# Fitting an antibody Fv to a PAS domain-containing protein

The target was a PAS domain-containing protein from Alcaligenaceae, possibly a single domain of it. Its site spanned several helices and loops, where charged side chains lay alongside an exposed proline and a small hydrophobic patch.

Target sequence: MHSTIDTRMLNIAQEAALHGIGPMSLGEALTAALILNRCDWLRERGYSIAEALDRIGPEWTARLREVERQFYDDVTQARLRFTFEILPHPADSGCFTLRLLEGGQEVGGGQFSTHGKVTRFTDEQSAYDEALATGRSWLVAKQAAVFPELSQ

Starting Fv: VH: EVQLVQSGAEVKKPGESLKISCKGSGYNFTKYAIGWVRQMPGKGLEWMGYIGLDHASARYSEKFKVQVTISADKSISTAYLQWSSLKASDTAMYYCARILQVGKYHVDLEVWGQGTLVTVSS VL: DIVMTQTPLSLSVTPGQPASISCRSSQSLLAFDGEQELHWYLQKPGQSPQLLIYEASNRASGVPDRFSGSGSGTDFTLKISRVEAEDVGVYYCMQKAEFPWTFGQGTKVEIK

The predicted pose of the binder on its target:
Amino acid sequence: MHSTIDTRMLNIAQEAALHGIGPMSLGEALTAALILNRCDWLRERGYSIAEALDRIGPEWTARLREVERQFYDDVTQARLRFTFEILPHPADSGCFTLRLLEGGQEVGGGQFSTHGKVTRFTDEQSAYDEALATGRSWLVAKQAAVFPELSQ
Amino acid sequence: EVQLVQSGAEVKKPGESLKISCKGSGYNFTKYAIGWVRQMPGKGLEWMGYIGLDHASARYSEKFKVQVTISADKSISTAYLQWSSLKASDTAMYYCARILQVGKYHVDLEVWGQGTLVTVSS
Amino acid sequence: DIVMTQTPLSLSVTPGQPASISCRSSQSLLAFDGEQELHWYLQKPGQSPQLLIYEASNRASGVPDRFSGSGSGTDFTLKISRVEAEDVGVYYCMQKAEFPWTFGQGTKVEIK
């Protein structure tokens, strides 16, 4: 179960992952840095890891590992709302439809075909590969944008 | 010397766009957040939002979230506040500020720009 | 949003006399690590605001020692031990405990 401390620590981590720590109070900034594994943020405030643990105190230190687990579970769930699929054309084996999905709703995509349009591919594998590369590129970008301050 | 220098006064008509600037000097621009504050004529101060410049991610007060865009160009140490369509109610003084940072051994004090007066009238 | 209430809204002071400004917040400004996230500003006529006191009681660099801040939780006070002509302007308290950060209404200080 989570406590009032856990809820406050999670909110700090979420705000830092969205907007950074710049305007946070010292205690909040150190807490965010520890949860998000941002040693550079500790250094900006003049703290080593040990000093930061001492400053946030034993109650918050004792919760760090569980809050970190919960936060990254939340990140994973938020990122899962982005997906893509590649559908072969029912009547045309050389044509693929890329569908880009947010929360199950199509938000973009395109067709990738071996048959004479503005853009055509030399073979079926090339059309599929480009649809796949496009979908993967979009997915990586959307998932990274959910929490822009996270390092991988 | 730490300084924030804002762009000059603006006189605009409703519906026009505007982008005002805040240029920082005398410090490591990317280490600090820049905030924007509105002061309507004869009124007090209100935070509009801020941007953490090493991360280029803005945070907005809900009141201003759809009204303005806060951005920055780190290569020229400059933060921006912009409107896509001004209203007469946007008439105000706008300040930027380098936000206070408290560290272990030092305090990096808050520093304010000189203000940019924006007048929007038909 | 945290509401900040200043009293008085206007203050007329004989030079050399003390002044006191009260600031009350709608909820505690105490951070978990013991710091009070309450700050005081002065906006002199025609100028931008300047930080006077940070974290309730710490004078910003260059601020004279006639300025002092005190208080905790929801009740805070700025005192000027001897008001000088250069101290005229509008004084604001501001909380940074919770975004959006909010100012009090301001206290205009004038010389009699």

Numbering is sequential along each chain and follows no antibody scheme. Binder residues are marked heavy-chain or light-chain, and all others belong to the target. Every structure and shift in binding was computed, and none was confirmed by measurement. A script applied each round's changes to the best design so far, called the parent sequence.

## Round 1: heavy-chain p.Lys31Val and p.Arg59Thr

Heavy-chain Lys31 and Arg59 formed salt bridges with the target's Glu44 and Glu15, respectively. Under the valine and threonine variant, interaction was predicted to be strongly disfavoured. The complex could not be modelled reliably, plausibly because neither neutral replacement could supply a countercharge.

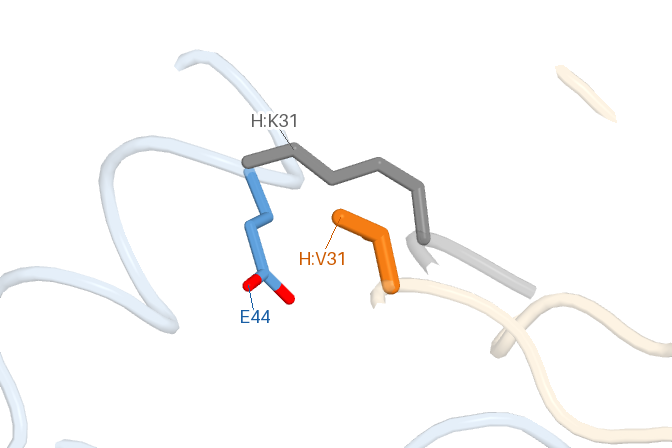
Heavy-chain p.Lys31Val is laid onto the parent's pose near Glu44, with the old side chain gray, the new one orange and the target blue. These views use one predicted model apiece and draw its polar contacts as dashes; only those that persist from model to model count as bonds in the text.

## Round 2: heavy-chain p.Ala58Ser, light-chain p.Phe32Ile

The backbone of heavy-chain Ala58 hydrogen-bonded to His19, while light-chain Phe32, in CDR-L1, lay against Gly27, Ile56 and Trp60. After these changes, the binder was predicted to bind far more loosely. The hydrogen bond and the Glu44 salt bridge disappeared, and isoleucine met only Ile12 and Trp60. A branched side chain may have covered this patch less well than a flat ring.

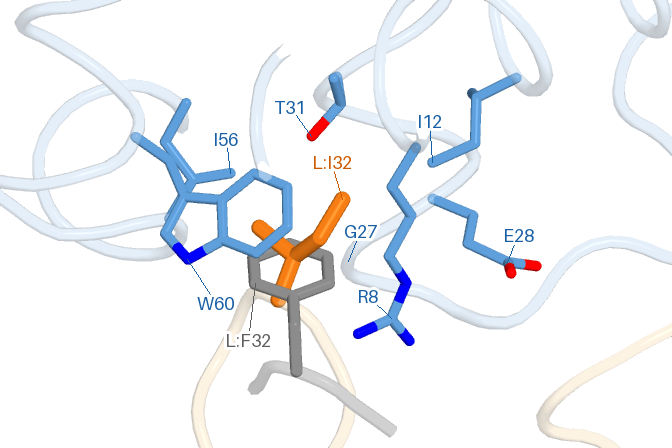
Light-chain p.Phe32Ile is shown with the target's Ile12, Gly27, Ile56 and Trp60.

## Round 3: heavy-chain p.Arg59Tyr and p.Leu100Arg

Heavy-chain Arg59, in CDR-H2, rested on His19 and paired with Glu15; heavy-chain Leu100 grazed Gly22. This entry was a predicted regression from the parent sequence. Tyrosine still touched both neighbours, and the new arginine only skimmed Gly22. Heavy-chain Tyr50 gained a hydrogen bond to Glu15, apparently too little to replace the salt bridge.

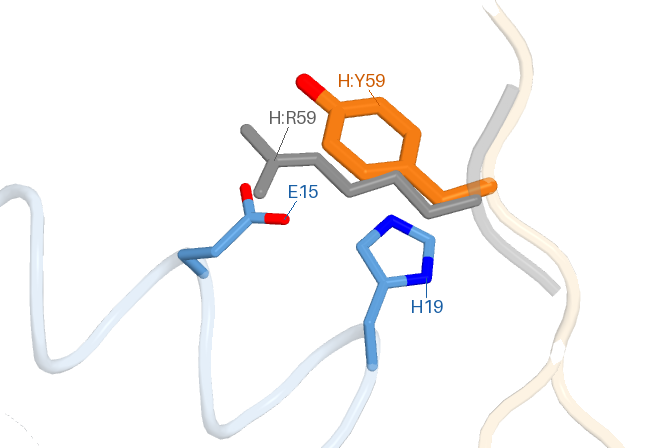
Heavy-chain p.Arg59Tyr is shown with the target's Glu15 and His19.

## Round 4: heavy-chain p.Tyr50Trp and p.Arg59Ser

Heavy-chain Tyr50, also in CDR-H2, pressed against His19 and Pro23, near the pairing of heavy-chain Arg59 with Glu15. Following both changes, predicted binding was greatly reduced. No dependable arrangement emerged, so either the bulkier ring or the missing charge could have been responsible.

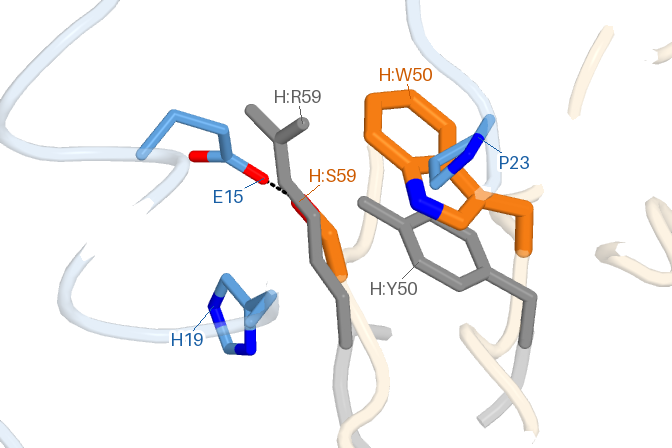
Heavy-chain p.Tyr50Trp and p.Arg59Ser appear with Glu15, His19 and Pro23.

## Round 5: heavy-chain p.Tyr50Ala, p.Arg59His and p.Gly103Ala

Heavy-chain Tyr50 and Arg59 together covered Glu15, His19 and Pro23, while heavy-chain Gly103 brushed Leu26 and Arg45. Under this variant, interaction was expected to be heavily disfavoured. The binder's placement became uncertain, perhaps because a ring and a charge were removed together around His19.

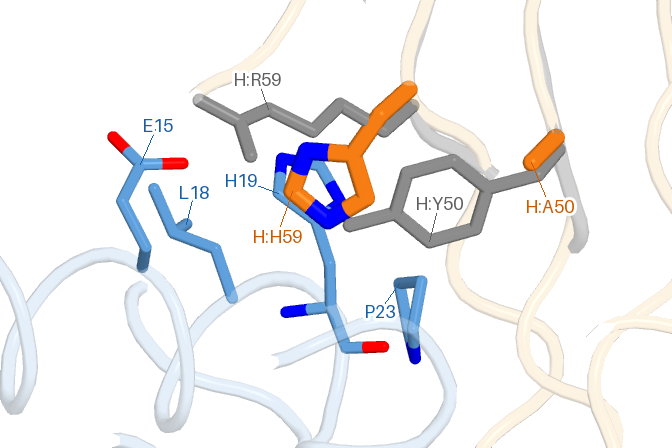
Heavy-chain p.Tyr50Ala and p.Arg59His are laid onto the parent's pose beside Glu15, Leu18, His19 and Pro23.

## Round 6: heavy-chain p.Ala58Leu and p.Ile99Val, light-chain p.Trp101Arg

Heavy-chain Ala58 bonded to His19 through its backbone, and heavy-chain Ile99 and light-chain Trp101 both lay against Pro23. After the three changes, the binder was expected to bind much more weakly. No trustworthy complex was obtained. Proline's nonpolar ring suits aromatic and aliphatic partners, so a shorter side chain and a charged one probably served it poorly.

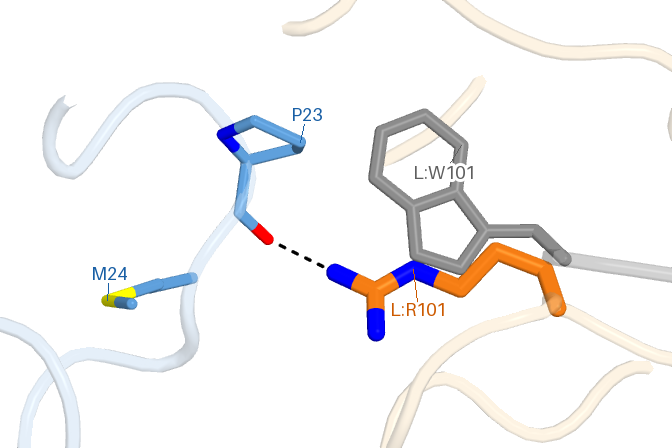
Light-chain p.Trp101Arg appears with the target's Pro23 and Met24.

## Round 7: heavy-chain p.Asp54Lys, p.Ser57Thr and p.Gly103Thr

Heavy-chain Asp54 had no stable partner, heavy-chain Ser57 hydrogen-bonded to the Leu18 backbone, and heavy-chain Gly103 skimmed Leu26 and Arg45. The entry was a predicted improvement and became the parent sequence.

Heavy-chain Thr57 kept the Leu18 bond, added hydrogen bonds to His19 and touched Pro148. Heavy-chain Thr103 settled against Arg45, and heavy-chain Gln101 bonded to the Gly22 backbone. Threonine offers both a hydroxyl and a methyl group, and the closer fit may have outweighed the loss of the Glu44 salt bridge and the approach of heavy-chain Lys54 to the like-charged Arg38. No change was tested alone.

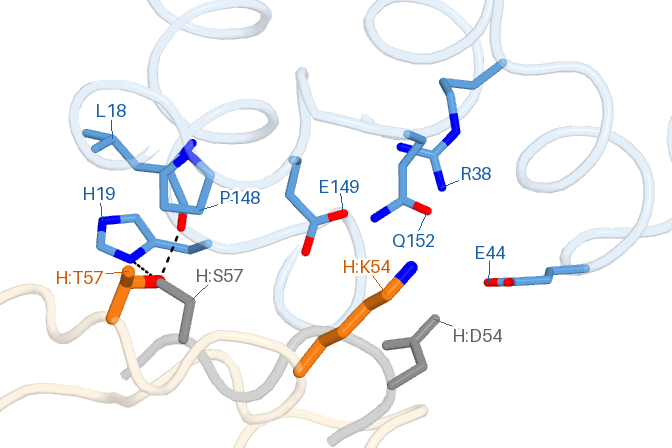
Heavy-chain p.Ser57Thr and p.Asp54Lys appear with Leu18, His19, Arg38 and Pro148.

## Round 8: heavy-chain p.Gly52Ala and p.Tyr105Asn

Heavy-chain Gly52 and Tyr105 just reached His19 and Gly46, respectively. Following their replacement, computed binding was reduced. Alanine remained marginal and asparagine made no lasting contact. Polar contacts formed elsewhere, but the bonds to the Leu18 and Gly22 backbones vanished, suggesting that the loops had shifted.

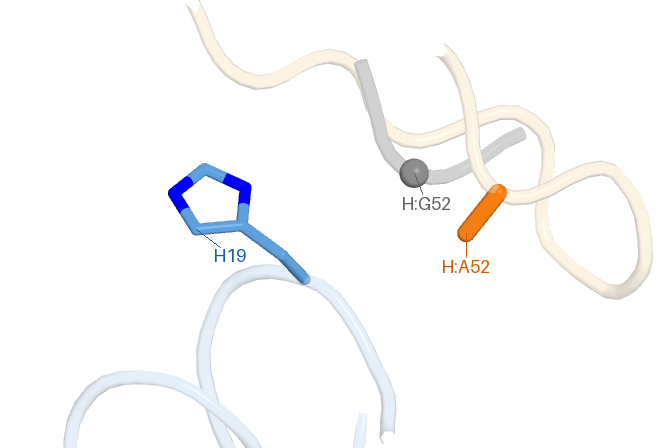
Heavy-chain p.Gly52Ala is shown beside the target's His19.

## Round 9: heavy-chain p.Lys31Leu and p.Ala58Arg

Heavy-chain Lys31 now only grazed Gly22, and heavy-chain Ala58 only grazed His19. Under the leucine and arginine variant, interaction was predicted to be disfavoured. Neither newcomer gained a firm contact. Heavy-chain Lys54 and His55 engaged Glu44, but heavy-chain Tyr50 left His19, possibly the costlier movement.

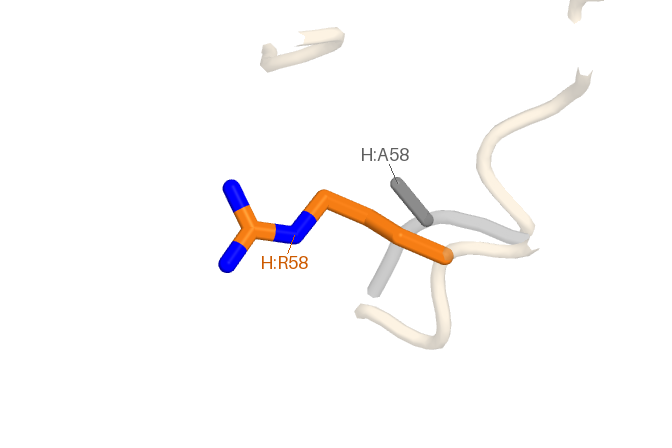
Heavy-chain p.Ala58Arg is shown with the old binder laid onto the new pose.

## Round 10: heavy-chain p.Gln101His, p.Lys104Ile and p.Tyr105Asn

In CDR-H3, heavy-chain Gln101 engaged Gly22 and Arg45, heavy-chain Lys104 ran along Arg45, Gly46 and Tyr47 to pair with Glu51, and heavy-chain Tyr105 brushed Gly46. This entry was a computed step back from the parent sequence. Histidine bonded to Arg45 but left Gly22, and asparagine found no partner. Isoleucine preserved lysine's packing and backbone bond, so the lost salt bridge was a plausible contributor.

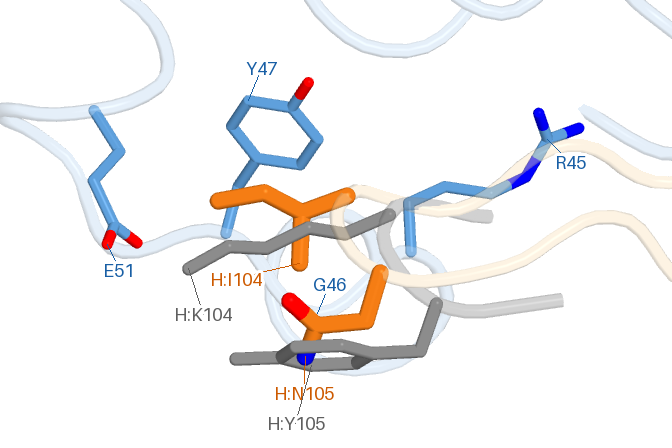
Heavy-chain p.Lys104Ile and p.Tyr105Asn appear with Arg45, Gly46, Tyr47 and Glu51.

## Round 11: heavy-chain p.Leu109Lys, light-chain p.Glu37Leu

Heavy-chain Leu109 made no consistent contact, and light-chain Glu37 scarcely reached Ser25. Following these changes, predicted binding was enhanced, and both were carried forward. The new leucine fitted against Ser25, while the lysine stayed unengaged. Removing a carboxylate from the interface may have lowered the cost of shedding water, though an indirect effect of the lysine could not be excluded.

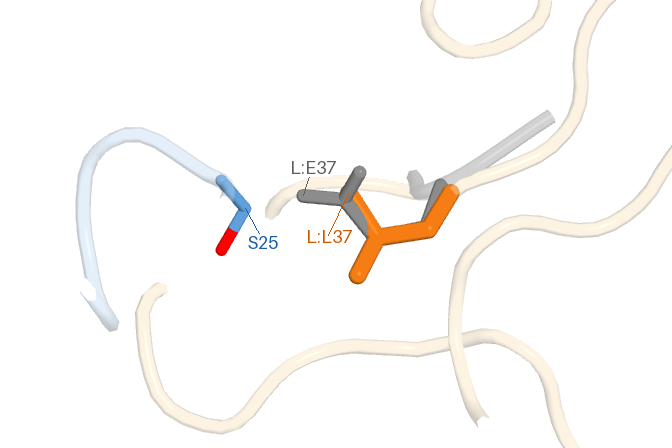
Light-chain p.Glu37Leu is shown beside the target's Ser25.

## Round 12: heavy-chain p.Lys31Tyr and p.Tyr50Ala

Heavy-chain Lys31 lightly touched Gly22 and Glu44, whereas heavy-chain Tyr50 covered His19 and Pro23. After both changes, the binder was predicted to hold the target far more loosely. The new tyrosine merely brushed Glu44, alanine lost touch with the target, and heavy-chain Thr57 gave up its His19 bonds. The ring of heavy-chain Tyr50 may therefore have helped position His19 for its other partners.

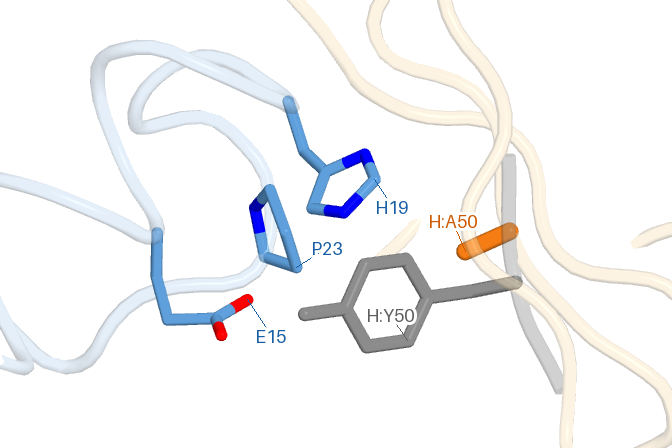
Heavy-chain p.Tyr50Ala appears with Glu15, His19 and Pro23.

## Round 13: heavy-chain p.Arg59Ile and p.Val102Ala, light-chain p.Phe32Ser

Heavy-chain Arg59 paired with Glu15, heavy-chain Val102 touched Leu26 and bonded through its backbone to Arg45, and light-chain Phe32 covered Gly27, Ile56 and Trp60. Under this variant, modelled interaction was disfavoured. Isoleucine lay on Leu18 and His19 without holding Glu15, alanine lost Leu26, and serine lost Gly27. New hydrogen bonds elsewhere apparently did not repay the missing charge and surface.

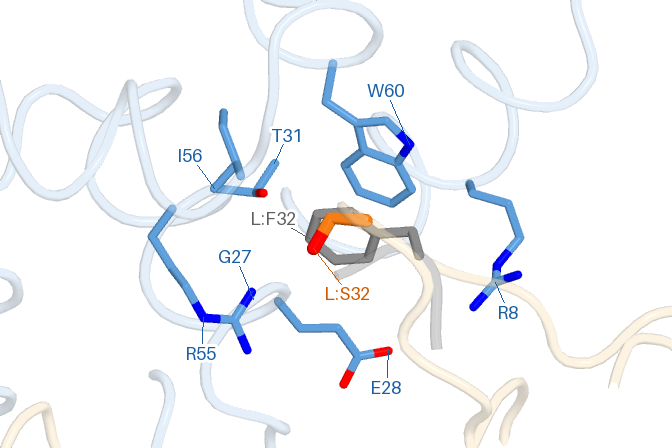
Light-chain p.Phe32Ser appears with Gly27, Ile56 and Trp60.

## Round 14: heavy-chain p.Leu100Met, light-chain p.Gln36Asn and p.Ala60Ile

Heavy-chain Leu100 grazed Gly22, and light-chain Gln36 and Ala60 had no regular target partners. The entry was a predicted improvement on the parent sequence and replaced it. None of the new residues added a contact, and light-chain Asp33 lost a hydrogen bond to the Gly27 backbone. The contacts did not explain the gain.

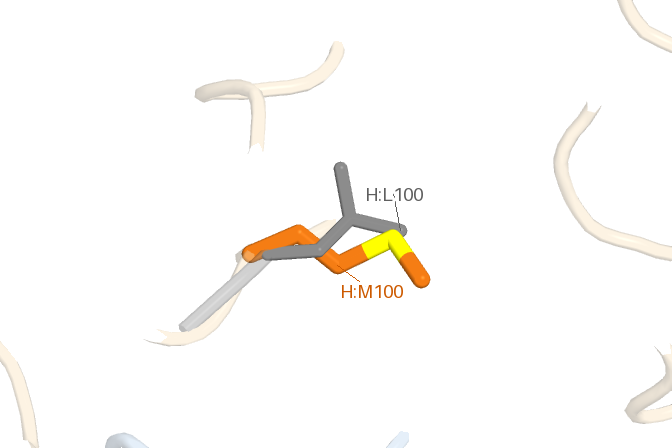
Heavy-chain p.Leu100Met is shown with no target residue near enough to draw.

## Round 15: heavy-chain p.Tyr50Ile and p.His55Val, light-chain p.Asp33Tyr

Heavy-chain Tyr50 met His19 and Pro23, heavy-chain His55 met Pro148 and Glu149, and light-chain Asp33 formed a salt bridge with Arg55. Following the changes, predicted binding was sharply reduced. Valine kept its neighbours, but isoleucine lost His19. The new tyrosine left Arg55, bonded to Thr31 and took Gly27 and Ile56 from light-chain Phe32, so its packing seemed largely to displace existing contacts.

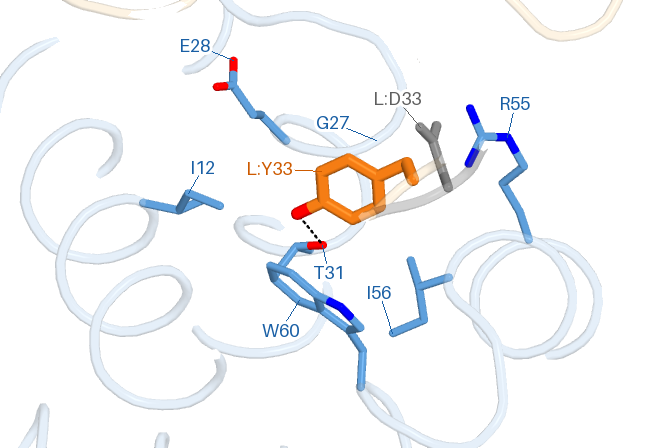
Light-chain p.Asp33Tyr appears with Gly27, Thr31, Arg55, Ile56 and Trp60.

## Round 16: heavy-chain p.Thr57Leu, light-chain p.Phe32Ile

Heavy-chain Thr57 hydrogen-bonded to Leu18 and His19, and light-chain Phe32 spanned Gly27, Ile56 and Trp60. After these changes, the binder was predicted to bind more loosely. Leucine, lacking a hydroxyl, touched the same residues without bonding, and isoleucine retained only Trp60. Either loss could have outweighed the polar contacts gained at Glu149 and Gly27.

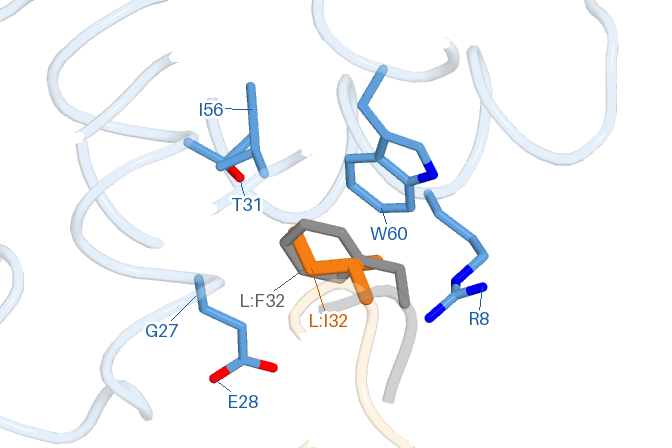
Light-chain p.Phe32Ile is shown with Gly27, Ile56 and Trp60.

## Round 17: heavy-chain p.Tyr50Glu and p.Val102Asp, light-chain p.Asp33Leu

Heavy-chain Tyr50 rested on His19 and Pro23, heavy-chain Val102 met Leu26 and Arg45, and light-chain Asp33 paired with Arg55. Under this variant, interaction was predicted to be strongly disfavoured. The binder could not be placed with confidence. Carboxylates probably suited the nonpolar contacts poorly, and leucine could not answer the charge of Arg55.

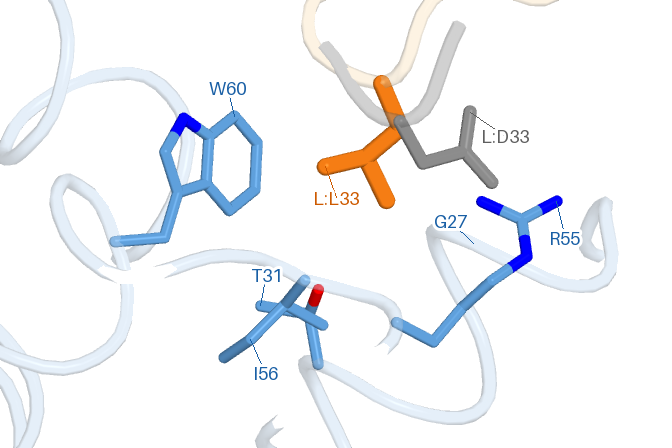
Light-chain p.Asp33Leu appears with Gly27, Thr31, Arg55, Ile56 and Trp60.

## The resulting design

The best design came from round 14 and was predicted to bind far better than the start, with a confidently modelled interface. It carried heavy-chain p.Asp54Lys, p.Ser57Thr, p.Leu100Met, p.Gly103Thr and p.Leu109Lys, with light-chain p.Gln36Asn, p.Glu37Leu and p.Ala60Ile.

Final Fv: VH: EVQLVQSGAEVKKPGESLKISCKGSGYNFTKYAIGWVRQMPGKGLEWMGYIGLKHATARYSEKFKVQVTISADKSISTAYLQWSSLKASDTAMYYCARIMQVTKYHVDKEVWGQGTLVTVSS VL: DIVMTQTPLSLSVTPGQPASISCRSSQSLLAFDGENLLHWYLQKPGQSPQLLIYEASNRISGVPDRFSGSGSGTDFTLKISRVEAEDVGVYYCMQKAEFPWTFGQGTKVEIK

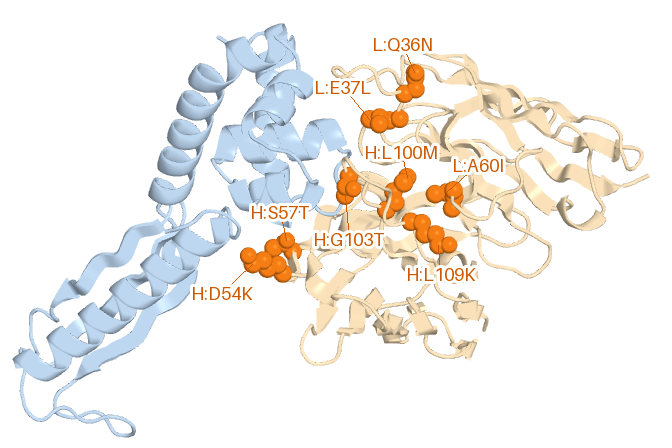
The final complex is shown with the target pale blue, the binder pale orange and the side chains that differ from the start as orange spheres.

## What the target wanted

The predictions favoured close cover of His19 and Pro23, supplied by heavy-chain Tyr50, heavy-chain Ile99 and light-chain Trp101, with a small hydrogen-bonding side chain at heavy-chain Thr57. They also favoured the aromatic light-chain Phe32 over Gly27, Ile56 and Trp60, and uncharged packing from light-chain Leu37 on Ser25, heavy-chain Val102 on Leu26 and heavy-chain Thr103 on Arg45. Complementary charges completed the interface: heavy-chain Arg59 for Glu15, heavy-chain Lys104 for Glu51, and light-chain Asp33 and Glu35 for Arg55.

The predictions argued against removing those charges, placing new charge against Pro23 or Leu26, and crowding light-chain Phe32 with a second ring. Every variant that replaced heavy-chain Tyr50 fared far worse, and every one that replaced heavy-chain Ala58, heavy-chain Arg59 or light-chain Phe32 also lost ground. Because changes always came in groups, each preference for a single position remained an inference.